Student: How does the starting antibody Fv sit on its target, a bacterial DNA starvation/stationary phase protection protein?

Target: MEPLDNGLEEQNLQGIVDSLNKLLADEHVLYVKTRNYHWNVTGPRFHPLHVFFEEQYDELAEIIDEVAENVRQFGGFACGTMAEFTSLARLKEEPGNLPDEDGMIASLVEDHEAVIRQLRDDIEQADGEFEAADAADFLTAVLEKHNKMAWMLRSHLTGKPGGGDVNGGSPDKGGRKVRK

Starting design: VH: QVQLVQSGAEVKKPGASVKVSCKASGYTSIRQVISWVRQAPGQGIEWMGWIKIKNGKTNYAQKVQGRVTMTTDRSTSTAYMDLRSLRSDDTAVYYCARGRFLEDDDKTYFLGMYVWGQGTTVTVSS VL: DVVMTQSPLSLPVTLGQPASISCRSSQSLLDSDGRNYLNWFQQRPGQSPRRLIYKASRRRSGVPDRFSGSGSGTDFTLKISRVEAEDVGFYYCMQNFTARFTFGGGTKVEIK

Structure prediction before any mutation:
Amino acid sequence: MEPLDNGLEEQNLQGIVDSLNKLLADEHVLYVKTRNYHWNVTGPRFHPLHVFFEEQYDELAEIIDEVAENVRQFGGFACGTMAEFTSLARLKEEPGNLPDEDGMIASLVEDHEAVIRQLRDDIEQADGEFEAADAADFLTAVLEKHNKMAWMLRSHLTGKPGGGDVNGGSPDKGGRKVRK
Amino acid sequence: QVQLVQSGAEVKKPGASVKVSCKASGYTSIRQVISWVRQAPGQGIEWMGWIKIKNGKTNYAQKVQGRVTMTTDRSTSTAYMDLRSLRSDDTAVYYCARGRFLEDDDKTYFLGMYVWGQGTTVTVSS
Amino acid sequence: DVVMTQSPLSLPVTLGQPASISCRSSQSLLDSDGRNYLNWFQQRPGQSPRRLIYKASRRRSGVPDRFSGSGSGTDFTLKISRVEAEDVGFYYCMQNFTARFTFGGGTKVEIK
Repeated sequence: MEPLDNGLEEQNLQGIVDSLNKLLADEHVLYVKTRNYHWNVTGPRFHPLHVFFEEQYDELAEIIDEVAENVRQFGGFACGTMAEFTSLARLKEEPGNLPDEDGMIASLVEDHEAVIRQLRDDIEQADGEFEAADAADFLTAVLEKHNKMAWMLRSHLTGKPGGGDVNGGSPDKGGRKVRK
Repeated sequence: QVQLVQSGAEVKKPGASVKVSCKASGYTSIRQVISWVRQAPGQGIEWMGWIKIKNGKTNYAQKVQGRVTMTTDRSTSTAYMDLRSLRSDDTAVYYCARGRFLEDDDKTYFLGMYVWGQGTTVTVSS
Repeated sequence: DVVMTQSPLSLPVTLGQPASISCRSSQSLLDSDGRNYLNWFQQRPGQSPRRLIYKASRRRSGVPDRFSGSGSGTDFTLKISRVEAEDVGFYYCMQNFTARFTFGGGTKVEIK
């Protein structure tokens, strides 16, 4: 940890830095997965999904930079190697598994939702445990971006006949349950 | 580092009103929630309600509904709790506490009461 | 509103011995995110309450590791592995699962 005097104890600074580096790792896994799907999508929605996945990973790249720079602002060093990302990430990769269009969308929704759930925990920890309301506000902004990205992904599924709950692994015929 | 500083002790007669202030120092955020609780002498903690800083939305405990108004002034980082038509059983220490809210897909999450004010003693006696 | 019931109401403990406080809710506090929205507060004599535990088992920074929370759904426990003189006071559980927060009735911990 680099020395700084911003009113936070070193233990709390280290806690924030650790939380941000784990998020940074998850964001890289999700970024690479979204790029993989951009390269490899096939089917009747090829062009709109190819463009849409690119827009999504461009947004993730901006989030990645902001998270890494926040690690630096709190006195830490950002993780920056593939080995560190795979070691710290909570998201799981599935090498060699390439789903169809709806499978790609559902898989990305699942990962965005996992990141969202983790962000809610991280926000409470930052504010309520580490006494860093500024870190909590930053993480809340990241949460809101993921909510928007996940909503846009889910919308590709909710327009299908016979909707179902694809998050639960249901054998429903091509639909996704709309929450709200 | 965030602190909550409350206004000083008050002595009131039955039927009067009291307005307790709660001023925040340090980093503040529109995503914060100020909760108010009270504790009668020798008794437990009773939740009175909360107010969201962002839009002033409130939720009041049923026992005090109709007698309480919670407000904020963002320019001074101060929350207020106004309790009207005071009774002797409103004698208590009144605390403010700060948490956070999140809005997510289909829920509002209230995270909370991390930071507490020092308390304000309100005595209601004839 | 969710009713929170604590037991015991009074807990005399010998210094250095463990203490255990129970909290039961009238409905499950386990959300679809897999988290229990249950908090534990400590109030030392003459002081404001402070939060010890959130999400049933997560200790706030600066809280000694002799404090631990456990439980899920409707039944929760706060444990102090070795009671110290500074642990004297009242302990409250509180649910924030609903927007209308509710507290348990409190447990007085005292040295006998």

Tutor: It covers a largely acidic, helical surface. Heavy-chain CDR-H1 lies near the target's Asp137, CDR-H3 spans Arg120 to Leu143, and light-chain CDR-L2 faces Asp121 to Glu131. Numbering is sequential along each chain, and residues without a chain label are the target's. All structures and binding outcomes here come from computation, not experiment.

Student: Heavy-chain Tyr27 packs on Ala133 and Asp134 and hydrogen-bonds to Asp137; heavy-chain Tyr114 rests on Asp127 and Gly128. Would swapping tyrosine 27 to phenylalanine and tyrosine 114 to valine leave binding unaffected?

Tutor: No, predicted binding drops sharply, and no reliable pose emerges. Losing the hydroxyl at 27 or the ring at 114 could each be responsible.

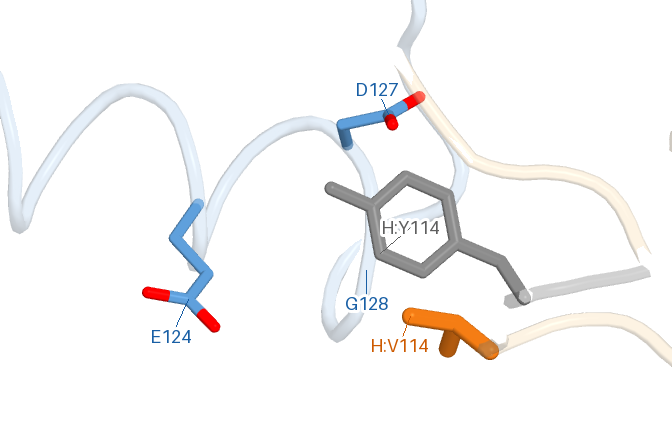
Heavy-chain tyrosine 114 to valine near Asp127 and Gly128, with the old side chain gray, the new orange and target residues blue. Dashes in these pictures mark polar contacts in a single prediction; a bond that most other predictions lack is treated as absent in the text.

Student: Light-chain Arg58 pairs with Asp121, and light-chain Arg60 with Glu131 and the Gly128 backbone. Does swapping arginine 58 to glycine and arginine 60 to tyrosine weaken the interaction?

Tutor: Yes, it is predicted to weaken. The glycine makes no lasting contact, the tyrosine only grazes Glu124 and Glu129, and the pose shifts. Removing positive charge from this acidic patch probably hurts.

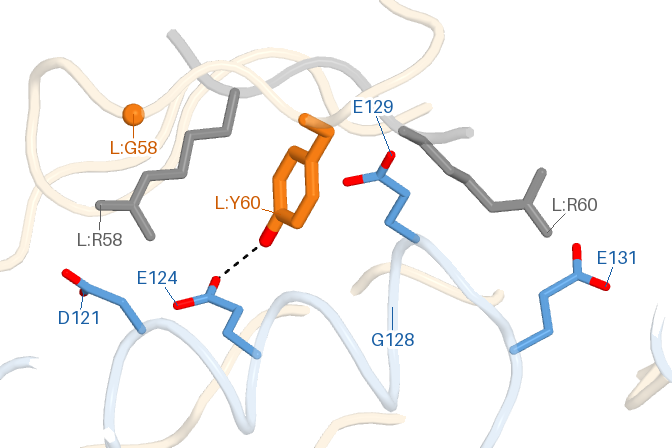
Light-chain arginine 58 to glycine and arginine 60 to tyrosine, with Asp121, Gly128 and Glu131.

Student: Heavy-chain Arg100 bridges Asp127 and Asp137, bonds to the Ala133 backbone and packs on Ala136. Is arginine 100 to glutamate an improvement or a regression?

Tutor: A large predicted regression, with no dependable pose. A carboxylate between aspartates likely turns attraction into repulsion.

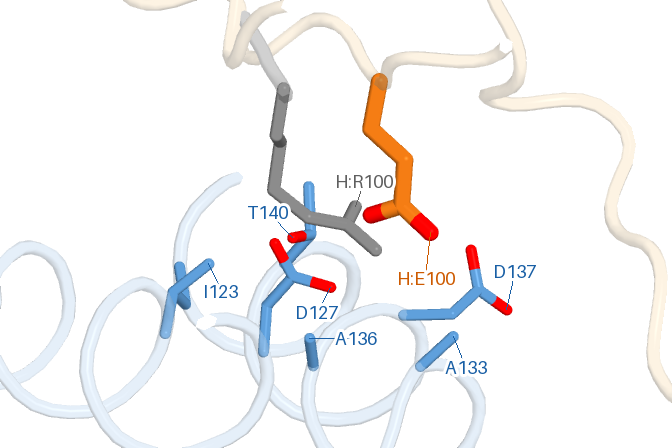
Heavy-chain arginine 100 to glutamate, with Asp127 and Asp137.

Student: Is heavy-chain arginine 100 to isoleucine, at that same site, expected to increase affinity?

Tutor: No, a decrease is expected, though smaller than with glutamate. The pose is again uncertain. Isoleucine brings no repulsion, so the arginine's charge and reach seem valuable in themselves.

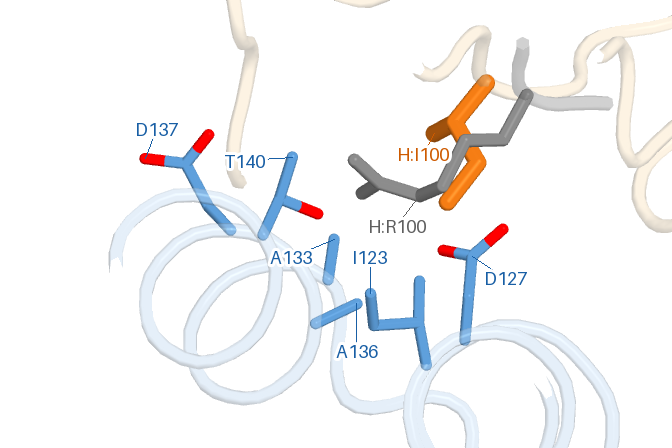
Heavy-chain arginine 100 to isoleucine, with Asp127, Ala136 and Asp137.

Student: Heavy-chain Leu111 packs against Glu124. Would leucine 111 to phenylalanine leave binding unchanged?

Tutor: No, predicted binding rises, making this the best design so far. The ring still meets Glu124, but the pose shifts: heavy-chain Arg31 reaches Asp137, heavy-chain Asp104 meets Leu143, and light-chain Asp33 meets Arg117. The broader side chain may seat the loop better.

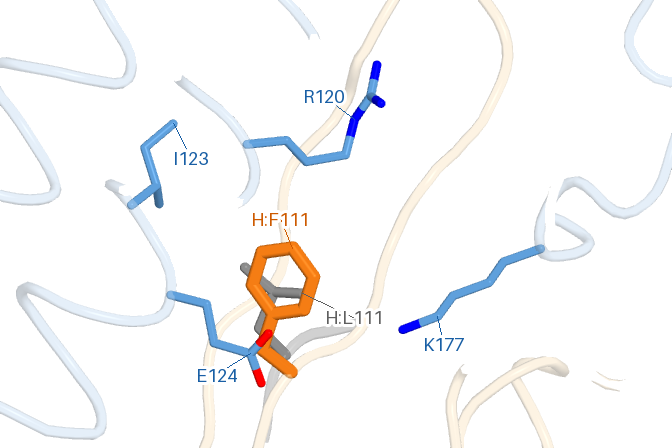
Heavy-chain leucine 111 to phenylalanine, with Arg120, Ile123 and Glu124.

Student: Heavy-chain Phe111 now lies on Glu124, and light-chain Lys55 pairs with Asp121 and Glu124. Does phenylalanine 111 to tyrosine with lysine 55 to arginine weaken the interaction?

Tutor: Yes, the prediction is weaker. Both keep their partners, but heavy-chain Asp104 loses Leu143 and Asn147, and heavy-chain Arg31 loses Asp137. The added bulk may disturb the fit further away.

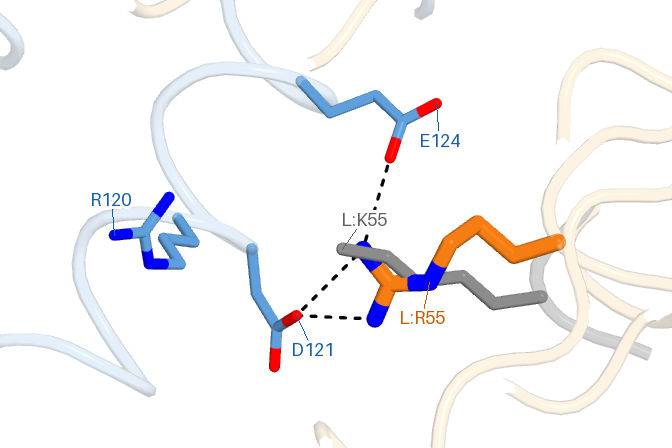
Light-chain lysine 55 to arginine, with Asp121 and Glu124.

Student: Heavy-chain Asp104 pairs with Arg120 and contacts Leu143 and Asn147, while heavy-chain Lys107 brushes the target's tail. Is aspartate 104 to tryptophan with lysine 107 to aspartate a gain or a setback?

Tutor: A predicted setback. The tryptophan packs on Asn147 and the new aspartate on Arg179. Added tail contacts apparently cannot replace the salt bridges to Arg120, which light-chain Asp33 also loses.

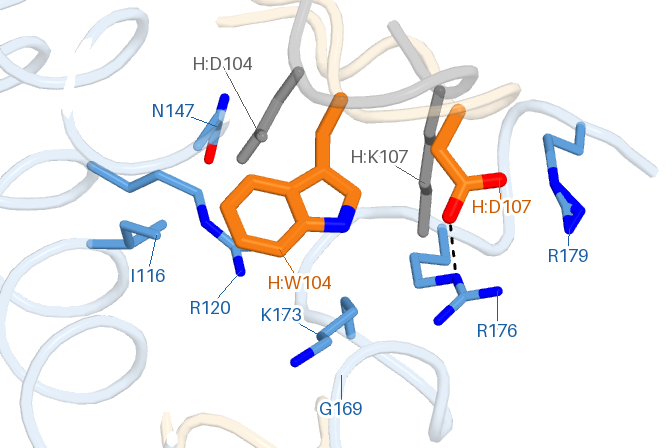
Heavy-chain aspartate 104 to tryptophan and lysine 107 to aspartate, with Arg120, Asn147 and Arg179.

Student: Heavy-chain Thr58 has no steady contact with the target. Should threonine 58 to serine raise affinity?

Tutor: No, essentially no change is expected. Serine also stays clear, which probably explains it. Threonine remains.

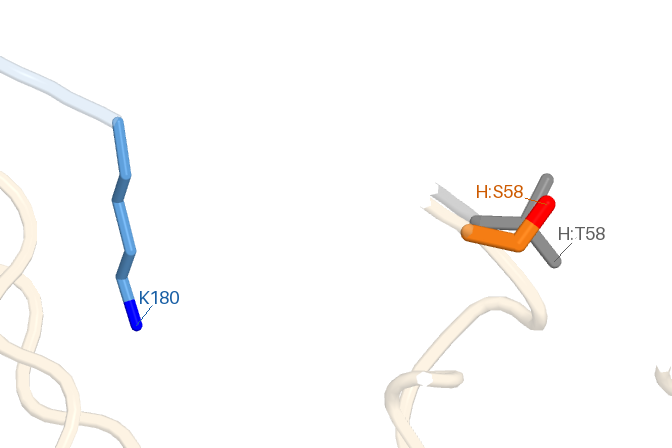
Heavy-chain threonine 58 to serine, with Lys180.

Student: Heavy-chain Lys57 skims Lys180, and heavy-chain Tyr114 covers Asp127 and Gly128, hydrogen-bonding to the former. Would lysine 57 to glutamine with tyrosine 114 to lysine leave binding as it is?

Tutor: No, predicted binding falls steeply, without a trustworthy pose. Both variants lacking a ring at 114 fare badly, suggesting that flat packing matters there, though each carries another swap.

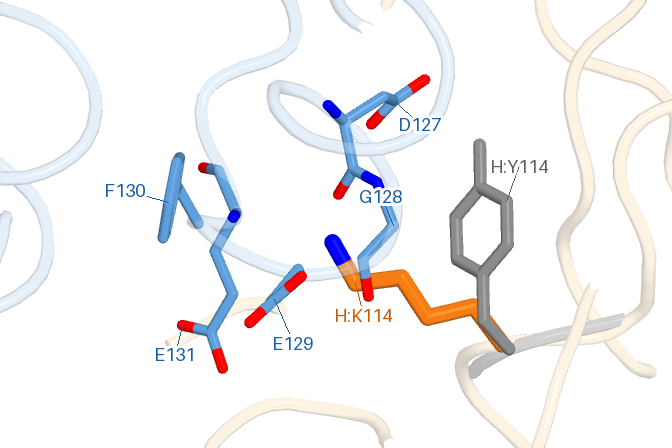
Heavy-chain tyrosine 114 to lysine, laid onto the earlier design's pose near Asp127 and Gly128.

Student: Heavy-chain Arg31 pairs with Asp137 and Glu144 and packs on Thr140; light-chain Arg60 bonds to the Gly128 backbone. Does arginine 31 to histidine with arginine 60 to lysine weaken the interaction?

Tutor: No, it is predicted to tighten, and both swaps carry forward. The histidine hardly reaches the target, while the lysine pairs with Glu131. Light-chain Arg51 takes over the Gly128 bond. That rearrangement may outweigh the lost salt bridges, but neither swap can be credited alone.

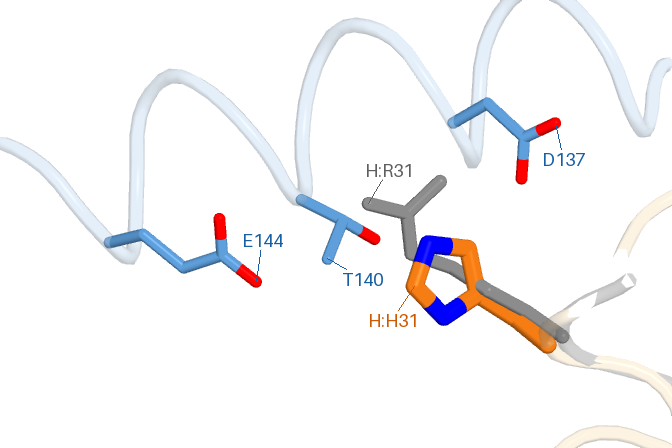
Heavy-chain arginine 31 to histidine, with Asp137, Thr140 and Glu144.

Student: Heavy-chain Phe111 still packs on Glu124. Is phenylalanine 111 to tyrosine alone better or worse than the best design so far?

Tutor: Neither; it is predicted to perform on par, and phenylalanine stays. Tyrosine packs the same way. This hints that light-chain lysine 55 to arginine causes the earlier paired decline, although the background differs.

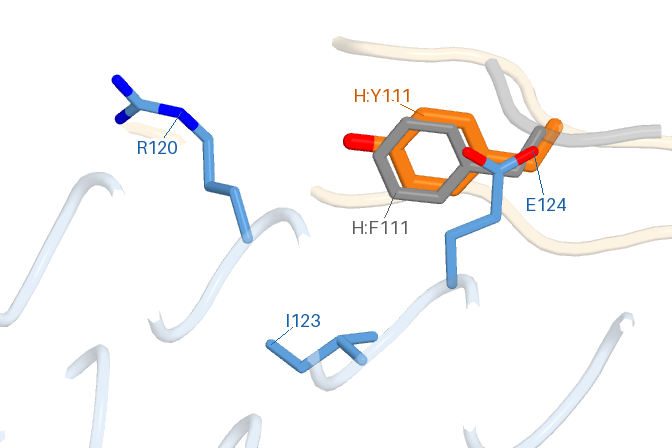
Heavy-chain phenylalanine 111 to tyrosine, with Arg120 and Glu124.

Student: Heavy-chain Ser29 hydrogen-bonds to Asp137, and light-chain Arg59 grazes Glu129. Is serine 29 to arginine with arginine 59 to tyrosine expected to increase affinity?

Tutor: No, a decrease is expected. The tyrosine remains marginal. The new arginine pairs with Asp137 and covers Ala133 and Asp134, but heavy-chain Tyr27 loses that packing and its hydrogen bond, seemingly crowded out.

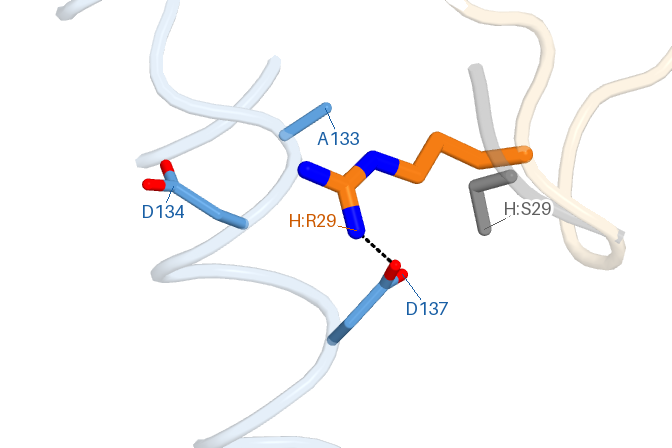
Heavy-chain serine 29 to arginine, with Ala133, Asp134 and Asp137.

Student: Heavy-chain Leu102 packs on Arg120, Ile123 and Leu143, and heavy-chain Tyr114 on Asp127 and Gly128. Would leucine 102 to valine with tyrosine 114 to phenylalanine leave binding unaffected?

Tutor: No, predicted binding rises, and both swaps are kept. Valine retains Ile123 and Leu143, while phenylalanine adds Glu124 to the ring's contacts. Light-chain Lys60 loses Glu131. The trimmer side chains may nestle closer, though their contributions cannot be separated.

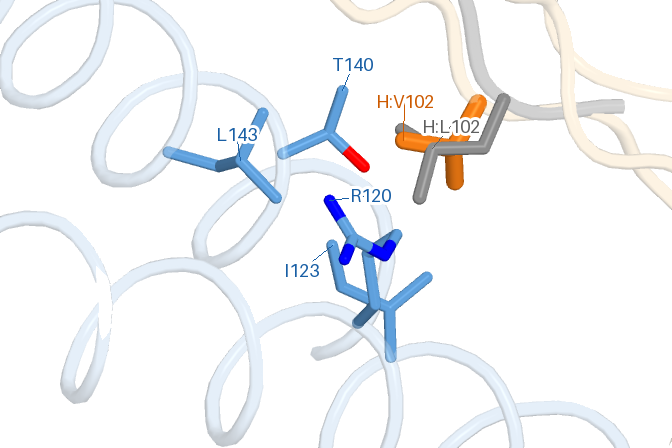
Heavy-chain leucine 102 to valine, with Arg120, Ile123 and Leu143.

Student: Heavy-chain Ser29 bonds to Asp137, and light-chain Lys55 bridges Asp121 and Glu124. Does serine 29 to tyrosine with lysine 55 to leucine weaken the interaction?

Tutor: Yes, greatly, in the prediction. The tyrosine packs on Ala133, Asp134 and Asp137, but the leucine only brushes Asp121. The pose shifts, and heavy-chain Asp104 loses Arg120. Bulk at 29 and lost charge at 55 are both plausible causes.

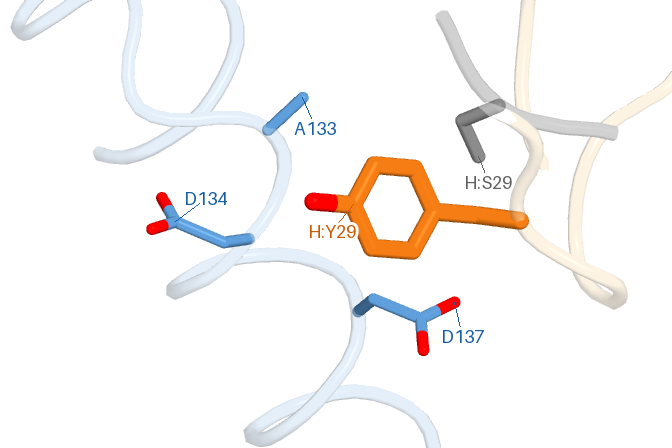
Heavy-chain serine 29 to tyrosine, with Ala133, Asp134 and Asp137.

Student: Which design is best overall?

Tutor: The one with heavy-chain His31, Val102, Phe111 and Phe114 and light-chain Lys60. Its predicted binding is far better than the start's, with a confidently modelled interface.

Final design: VH: QVQLVQSGAEVKKPGASVKVSCKASGYTSIHQVISWVRQAPGQGIEWMGWIKIKNGKTNYAQKVQGRVTMTTDRSTSTAYMDLRSLRSDDTAVYYCARGRFVEDDDKTYFFGMFVWGQGTTVTVSS VL: DVVMTQSPLSLPVTLGQPASISCRSSQSLLDSDGRNYLNWFQQRPGQSPRRLIYKASRRKSGVPDRFSGSGSGTDFTLKISRVEAEDVGFYYCMQNFTARFTFGGGTKVEIK

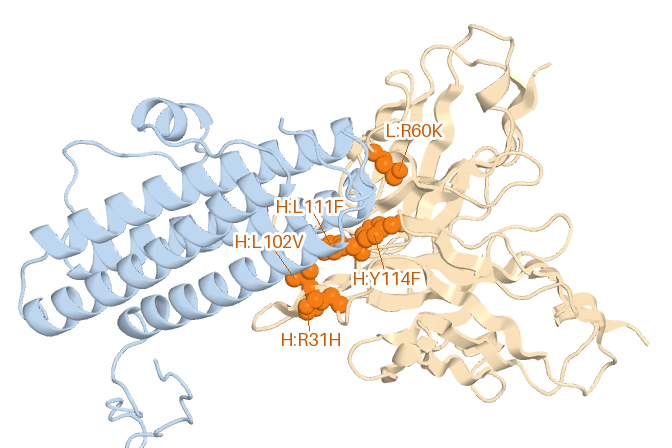
The final complex, with the target pale blue, the binder pale orange and side chains that differ from the start as orange spheres.

Student: What does this target want from a binder?

Tutor: The predictions favor positive charges placed against its acids: heavy-chain Arg100 between Asp127 and Asp137, and light-chain Lys55 and Arg58 by Asp121 and Glu124. Basic Arg120 suits heavy-chain Asp104. They also favor aromatic rings at heavy-chain 111 and 114, a compact hydrophobic residue at heavy-chain 102 against Ile123 and Leu143, and small heavy-chain Ser29 beside Tyr27.

They argue against an acidic or hydrophobic residue at heavy-chain 100. Less certainly, since those swaps come in pairs, they discourage bulk at heavy-chain 29 or 104, losing the ring at heavy-chain 114, and stripping positive charge from light-chain CDR-L2.